The target was the ACB domain of mouse acyl-CoA-binding domain-containing protein 5: YETRFEAAVKVIQSLPKNGSFQPTNEMMLKFYSFYKQATEGPCKLSRPGFWDPIGRYKWDAWSSLGDMTKEEAMIAYVEEMKKIIETMPM

The starting binder was a nanobody (VHH): QVQLVESGGGMVQPGGSLRLSCAASGFIFLFSDLSWVRRAPGKGPEWVSTILLGEFDISYADSVKGRFTISRDNAKNTLYLQMNSLKPEDTALYYCARLSDDSSSGLFDHWGQGTQVTVSS

Structure prediction before any mutation:
Amino acid sequence: YETRFEAAVKVIQSLPKNGSFQPTNEMMLKFYSFYKQATEGPCKLSRPGFWDPIGRYKWDAWSSLGDMTKEEAMIAYVEEMKKIIETMPM
Amino acid sequence: QVQLVESGGGMVQPGGSLRLSCAASGFIFLFSDLSWVRRAPGKGPEWVSTILLGEFDISYADSVKGRFTISRDNAKNTLYLQMNSLKPEDTALYYCARLSDDSSSGLFDHWGQGTQVTVSS
Repeated sequence: YETRFEAAVKVIQSLPKNGSFQPTNEMMLKFYSFYKQATEGPCKLSRPGFWDPIGRYKWDAWSSLGDMTKEEAMIAYVEEMKKIIETMPM
Repeated sequence: QVQLVESGGGMVQPGGSLRLSCAASGFIFLFSDLSWVRRAPGKGPEWVSTILLGEFDISYADSVKGRFTISRDNAKNTLYLQMNSLKPEDTALYYCARLSDDSSSGLFDHWGQGTQVTVSS
């Protein structure tokens, strides 16, 4: 699980800016949420105040995963990467 | 060891262009939110532009809209600021800063050393 997860993180990080496929912003936020859950577990931070909508978007994405385990999050990250790869032209 | 290292500053005439770079290391750049902030002589810090995770959202100060373009290259761990139609008012020390994911740590948790931009005839 951890080895496949680590490889998947590197694949997403290495996608060339001018490549044939780029994840959407929403897909990138989903990768962020799974990464945080996989490495740190469920979100324990307090939600940023309503006056800081920029601070909230990452918190909302991470906290939405609830009690998802680190292992489940690692698997979810890899599965999301596979979906992206299946759409890439070969 | 989070590091942010700015480069690309210099002297330019009004109407000219410069491109600033910020090389990042010591953290997962892909998931970071990043800003350019500038400090003119004798003035406090002024926010210039922010780019969220990936390019999820991009925002600019009114004073630079239409002239400056923020971008990032995640594979190269580098943040950019393309500055066009430069004015003497843009003269400042330009900093690259990382937004904190934890609001209790303040708005920015790391800063570079800055790169000087001077616009004069």

The site was a largely helical surface, with hydrophobic and aromatic target residues (M28, L29, F31, Y32, Y35) beside the positively charged target K58. Binder CDR1 and CDR2 covered the hydrophobic patch, CDR1 and CDR3 formed salt bridges to the lysine, and the framework touched target S14 and K17. Numbering is sequential along each chain and follows no antibody scheme, and all mutations are in the binder. Every structure and outcome here was computed, so the effects are plausible but unconfirmed by experiment.

In trial 1, F31D+D33Y+F56L ranked far below the starting design, which remained the incumbent, or best design so far. In CDR1, binder F31 had nestled among target F31, Y32 and Y35, and binder D33 had paired with target K58. The variant could not be placed reliably. Putting a charge among aromatic rings while removing a salt bridge was probably costly, although no mutation was isolated.

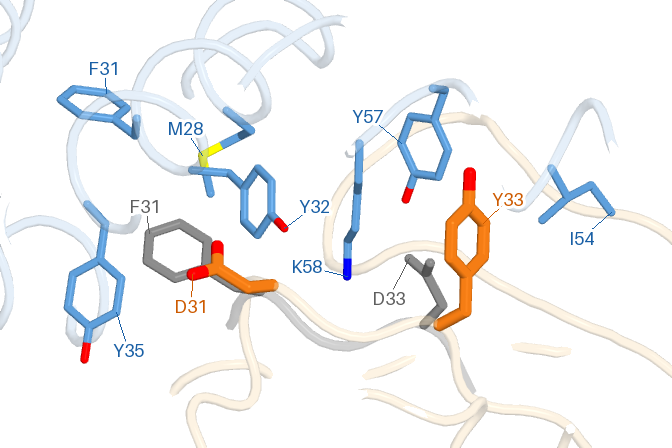
D33Y and F31D laid onto the earlier pose, with old side chains gray, new ones orange and target residues, including Y32, Y35 and K58, blue. Dashes in these pictures mark polar contacts in a single prediction; the discussion ignores those that don't recur across predictions.

In trial 2, L53M+D101E+D102Y raised predicted affinity and became the incumbent. In CDR2, methionine kept the leucine's contacts with target M28, L29, Y32 and K58 but left target Y57. In CDR3, the longer glutamate reached target K36 as well as K58, and the tyrosine rested against target L45, which the aspartate had only grazed. Any of these changes could have contributed.

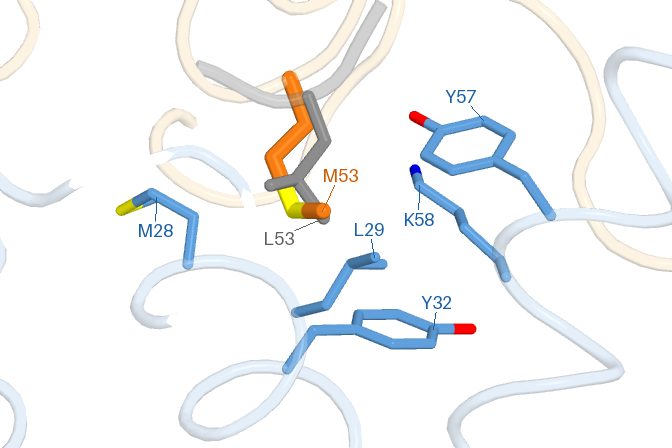
L53M beside target M28, L29, Y32, Y57 and K58.

Trial 3, G54D+F56D+S104R, was far less likely to bind, by the model, and gave no dependable structure. Binder G54 had lain near target N25 and M28, while binder F56 had covered both, along with target L29 and Y57. Carboxylates probably suited this largely nonpolar surface poorly. Binder S104 had made no lasting contact.

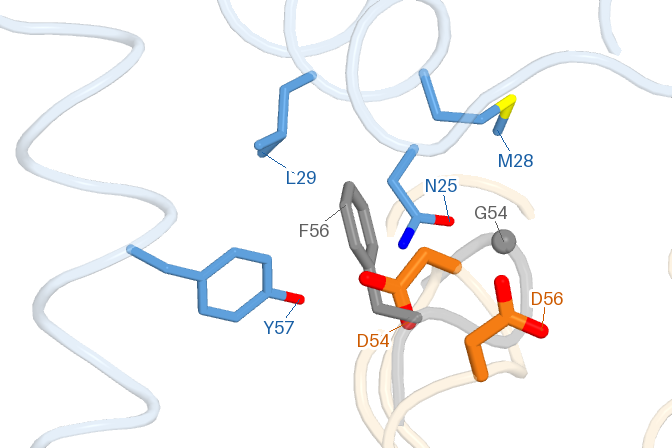
F56D and G54D near target N25, M28, L29 and Y57.

Trial 4, F31Y+M53F+F56L, ranked lower than the incumbent. The new tyrosine hydrogen-bonded to target Y77, but its backbone no longer bonded to target K58. Binder position 53 lost target L29, the smaller binder L56 lost target M28, and binder positions 33, 52 and 56 all parted from target Y57. The thinner packing may have outweighed the new bond.

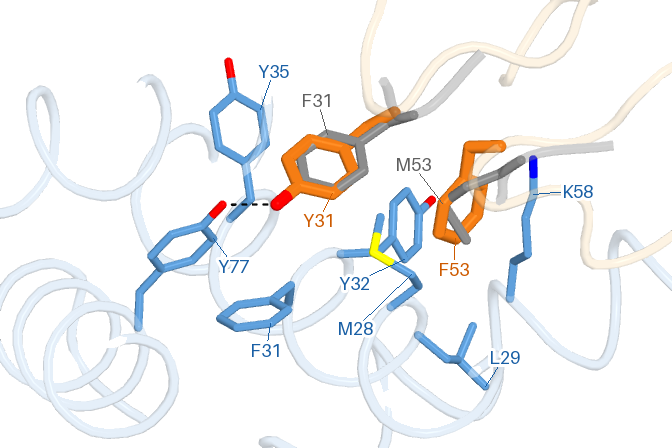
F31Y and M53F among target M28, L29, Y32, Y35 and Y77.

In trial 5, L34M left predicted affinity about the same and was not kept. Neither side chain at this CDR1 position engaged the target consistently. Binder F56 lost contact with target M28, apparently at little cost.

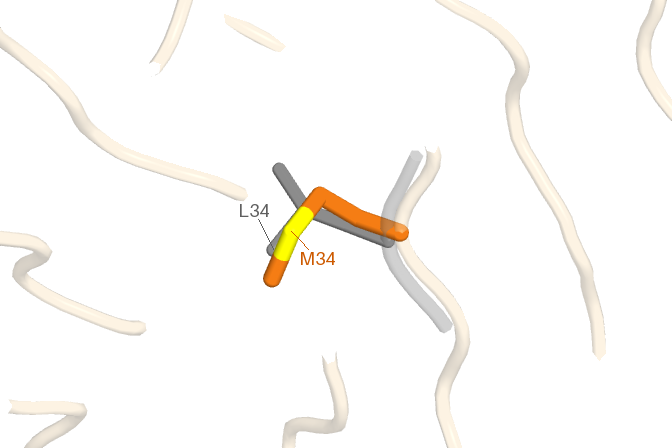
L34M, with no target residue close enough to be drawn.

Trial 6, G54S+E101W, was predicted to impair binding severely, and its placement was uncertain. Binder E101 had formed salt bridges with target K36 and K58, which a bulky, neutral tryptophan cannot do. That loss was a plausible cause, although the trial did not separate it from the serine added in CDR2.

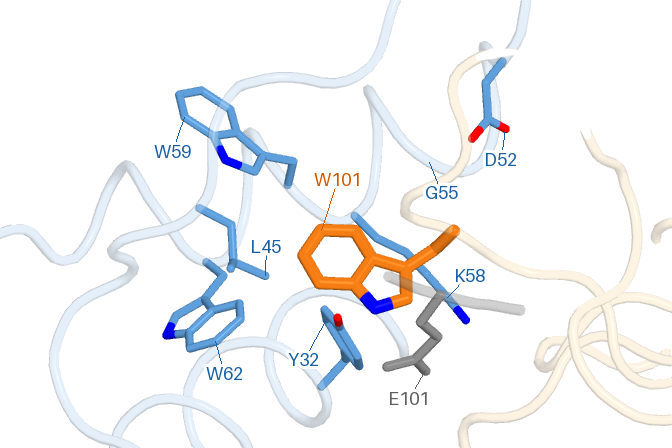
E101W near target Y32, L45, K58, W59 and W62.

In trial 7, L52Y ranked higher and was carried forward. The CDR2 leucine had touched target I54 and Y57, whereas the tyrosine touched only target I54. Binder F56 also gained target I54 while leaving target M28, and binder D33 released target Y57. An aromatic ring may have seated the loop better against the isoleucine, but the contacts did not clearly explain the gain.

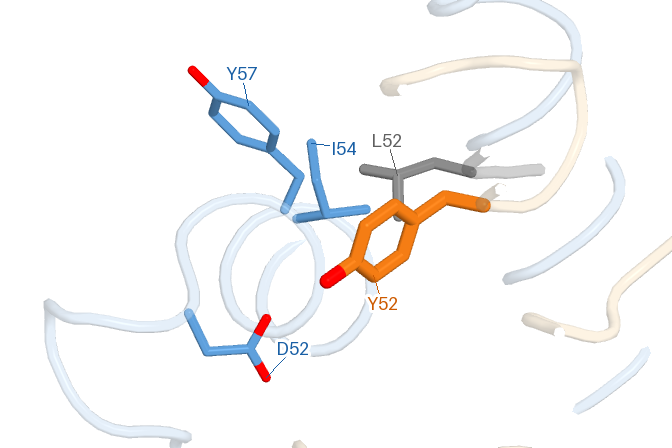
L52Y beside target D52, I54 and Y57.

Trial 8, F31Y alone, ranked about level with the incumbent, which was retained. The ring kept its contacts with target M28, F31, Y32 and Y35, and the hydroxyl added a hydrogen bond to target Y77. That bond may only have repaid the cost of taking the hydroxyl out of water.

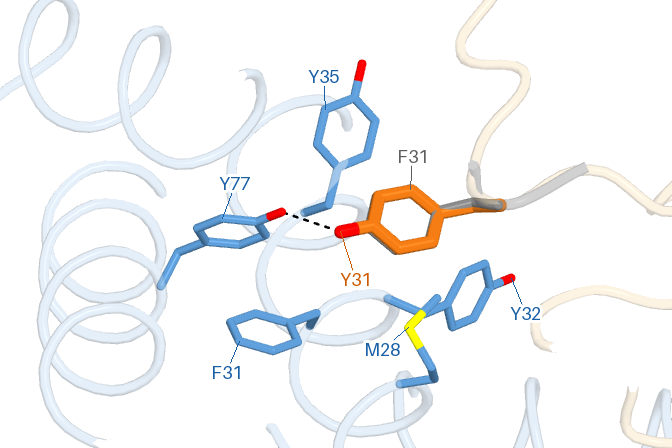
F31Y among target M28, F31, Y32, Y35 and Y77.

In trial 9, F31Y+E55G lowered predicted affinity. The tyrosine again bonded to target Y77, and comparison with trial 8 implicated the glycine, although binder position 55 had no persistent contact before or after. Binder M53 lost target M28, and framework R72 lost its backbone hydrogen bond with target K17. Glycine may have made CDR2 too flexible.

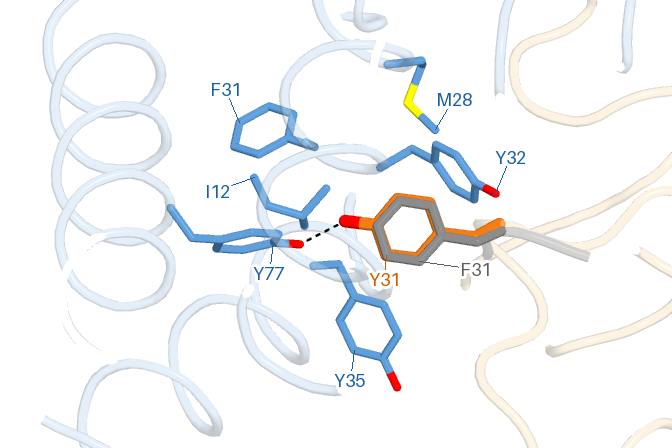
F31Y with target I12, M28, F31, Y32, Y35 and Y77.

Trial 10, I28A+F31Y+E55D, was about as likely to bind as the incumbent, by the model, and was not adopted. Alanine still reached target Y35, tyrosine bonded to target Y77, and binder D55 gained a backbone hydrogen bond with target N25. A smaller side chain at binder position 28 thus seemed tolerable in this combination.

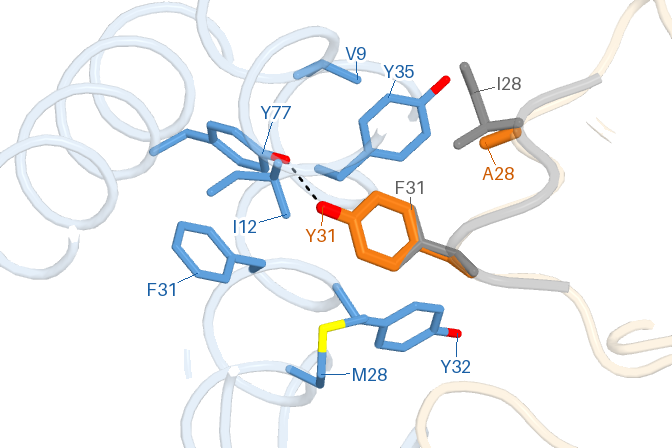
F31Y and I28A near target V9, F31, Y35 and Y77.

Trial 11, F31S+E55F+Y102F, ranked far lower, with no trustworthy placement. Serine removed the ring that had sat among target M28, F31, Y32 and Y35, and Y102F removed the hydroxyl that had bonded to target E40. Emptying the aromatic pocket was a likely cause, though either new phenylalanine could also have mattered.

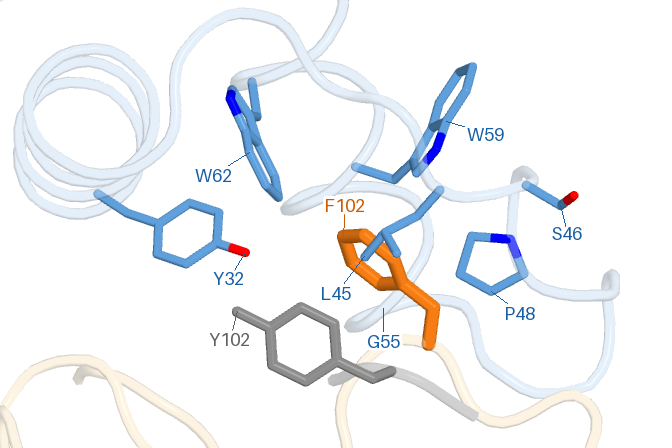
Y102F laid onto the earlier pose, near target Y32, L45, P48, W59 and W62.

In trial 12, F31Y+M53F+E101D gave much lower predicted affinity. Binder F53 kept the methionine's partners, and binder D101 kept the salt bridge to target K36. Binder position 31 exchanged its backbone bond to target K58 for a hydroxyl bond to target Y77, and framework D73 left target K17. These modest changes did not account for so large a drop.

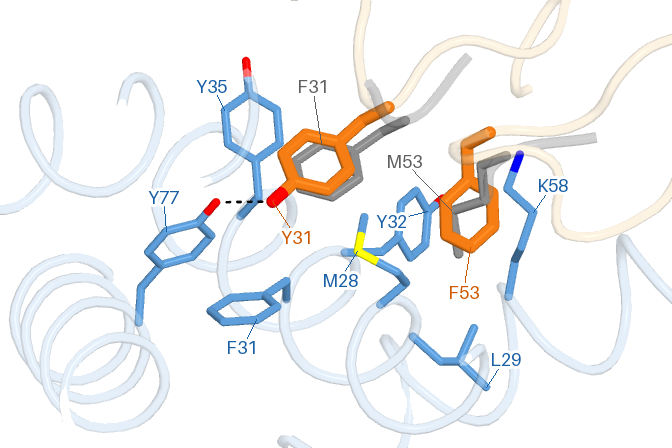
F31Y and M53F beside target M28, L29, Y32, K58 and Y77.

Trial 13, L34M+F56L+S100K, was predicted to improve binding and became the incumbent. Binder L56 kept target N25, L29 and I54 but gave up target Y57, while binder M34 and K100 made no sustained contact. In CDR1, binder I28 reached target V9, and binder F29 and L30 gained backbone hydrogen bonds with target Q13, although binder F31 lost its bond to target K58. This apparent reseating may explain the gain, which could not be assigned to one mutation.

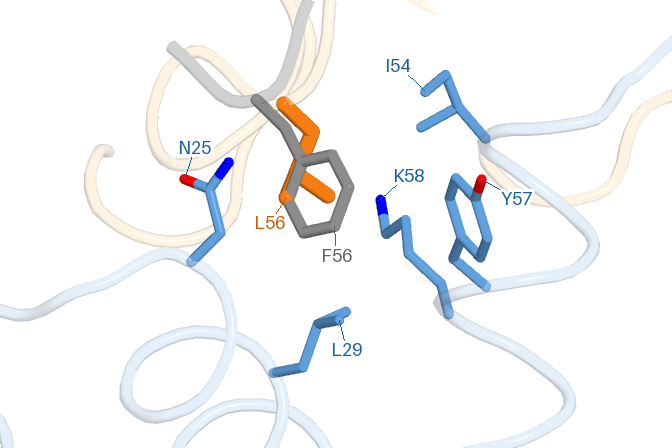
F56L near target N25, L29, I54, Y57 and K58.

Trial 14, Y52F+L56W, ranked lower. Phenylalanine still lay against target I54, and tryptophan added a hydrogen bond to target N25 and contact with target K58. However, binder M53 lost target L29, binder D57 lost target I54, and binder Y102 lost its bond to the backbone of target W59. The large indole may have displaced its neighbours, or the missing hydroxyl may have mattered.

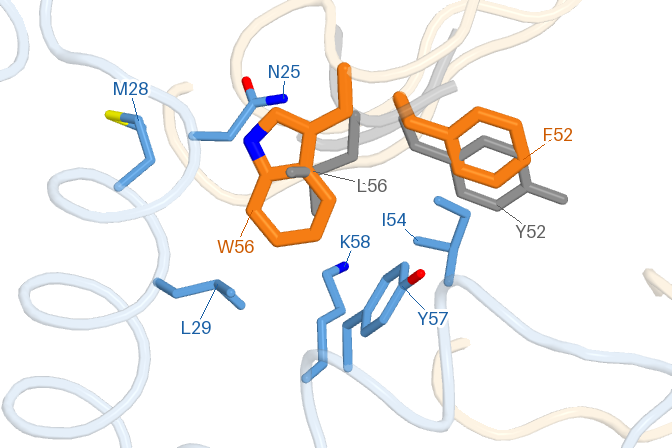
L56W and Y52F beside target N25, L29, I54 and K58.

In trial 15, the reversion Y52L sharply reduced predicted affinity. Leucine regained target Y57, and hydrogen bonds returned from binder D33 to target Y57 and from binder F31 to target K58. Meanwhile CDR1 lost target V9 and its backbone bonds with target Q13. Together with trial 7, this suggested that the tyrosine helped through the overall seating of the binder.

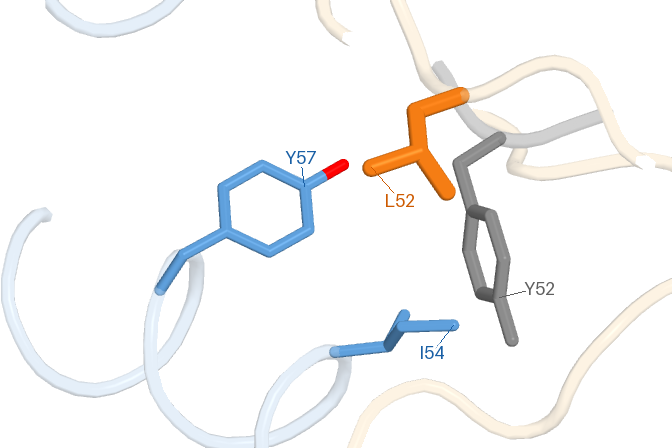
Y52L beside target I54 and Y57.

Trial 16, F31Y+G54S, was more likely to bind, by the model, and both mutations were kept. The tyrosine hydrogen-bonded to target Y77. Serine bonded to target N25 and pressed against target M28, both of which glycine had scarcely reached, while binder M53 and L56 left target L29. Because F31Y alone had been neutral in an earlier incumbent, the serine was a plausible contributor, but it was not tested alone.

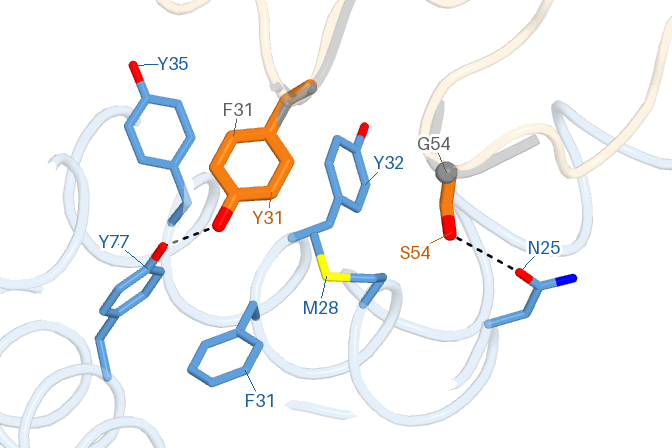
F31Y and G54S with target N25, M28, Y32, Y35 and Y77.

Trial 17, I28L+L30I+Y31T, was predicted to impair binding greatly, and no reliable complex emerged. Binder I28 had touched target V9 and Y35, binder L30 had touched target I12, Q13 and M28, and binder Y31 had filled the aromatic pocket. Threonine was probably too small to replace the ring, although the altered branching of the other side chains may have added to the loss.

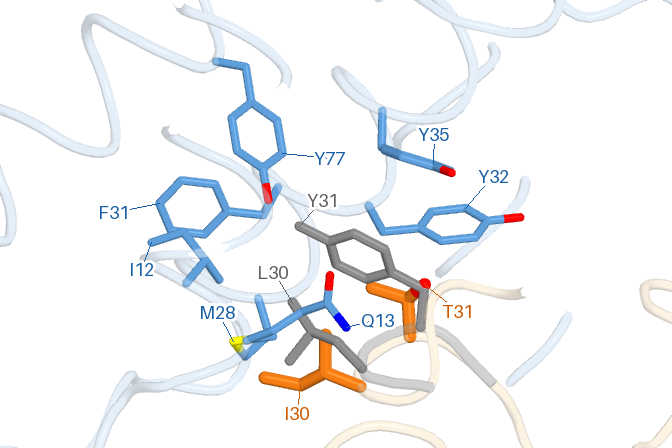
Y31T and L30I near target I12, Q13, F31, Y35 and Y77.

In trial 18, D57E+Y102I+S103T ranked far below the incumbent. Binder Y102 had lain against target L45, P48, W59 and W62, hydrogen-bonding to target Y32 and the backbone of target W59. Isoleucine gained target K58 but lost those bonds and target W62, and the binder's hydrogen bonds to target Q13 from positions 29, 30 and 77 also disappeared. The other mutations left their own contacts unchanged, so loss of the tyrosine was the likeliest, though unproven, cause.

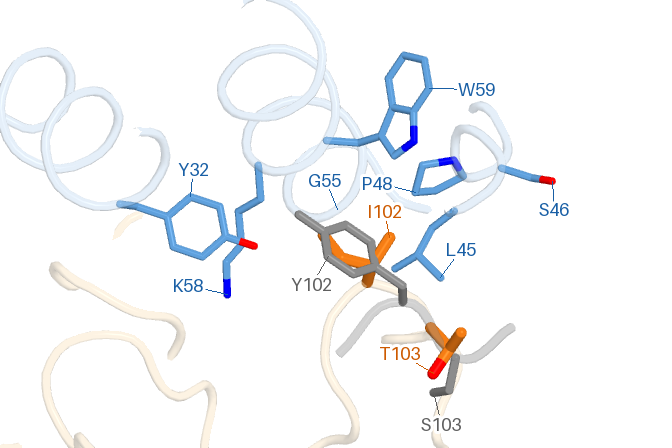
Y102I and S103T near target Y32, L45, P48, K58 and W59.

The best design came from trial 16 and ranked far above the start: QVQLVESGGGMVQPGGSLRLSCAASGFIFLYSDMSWVRRAPGKGPEWVSTIYMSELDISYADSVKGRFTISRDNAKNTLYLQMNSLKPEDTALYYCARLKEYSSSGLFDHWGQGTQVTVSS

It carried F31Y+L34M+L52Y+L53M+G54S+F56L+S100K+D101E+D102Y, and its interface was predicted with confidence.

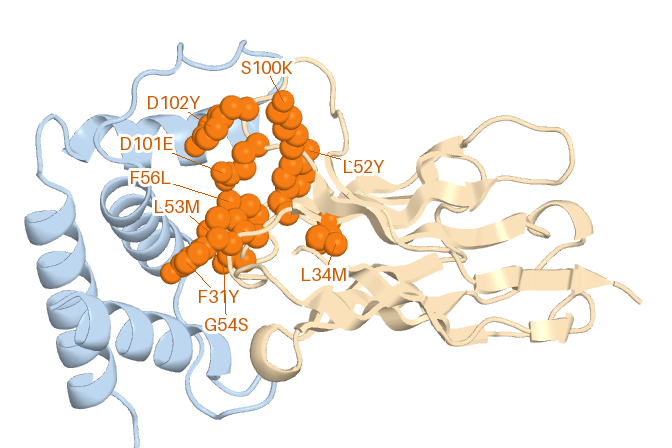
The final complex, with the target pale blue, the binder pale orange and side chains that differ from the start as orange spheres.

Overall, the predictions favored an aromatic ring, phenylalanine or tyrosine, at binder position 31, set among target F31, Y32, Y35 and Y77, with the neighbouring CDR1 backbone bonded to target Q13. In CDR2 they favored tyrosine over leucine at position 52, against target I54, the preference best supported by single mutations. Evidence from combined mutations supported methionine at binder position 53, a small hydrogen-bonding residue at 54 and a moderately sized hydrophobic one at 56. In CDR3 it supported glutamate at 101, reaching target K36 and K58, and tyrosine at 102, offering both ring and hydroxyl near target L45, W59 and W62.

The predictions argued against small polar or charged residues at binder position 31 and glycine at 55. Less certainly, because these came with other mutations, they disfavored phenylalanine at binder position 53, aspartate at 54 or 56, tryptophan at 56 or 101, and replacing the tyrosine at 102. An added hydrogen bond did not by itself ensure higher predicted affinity.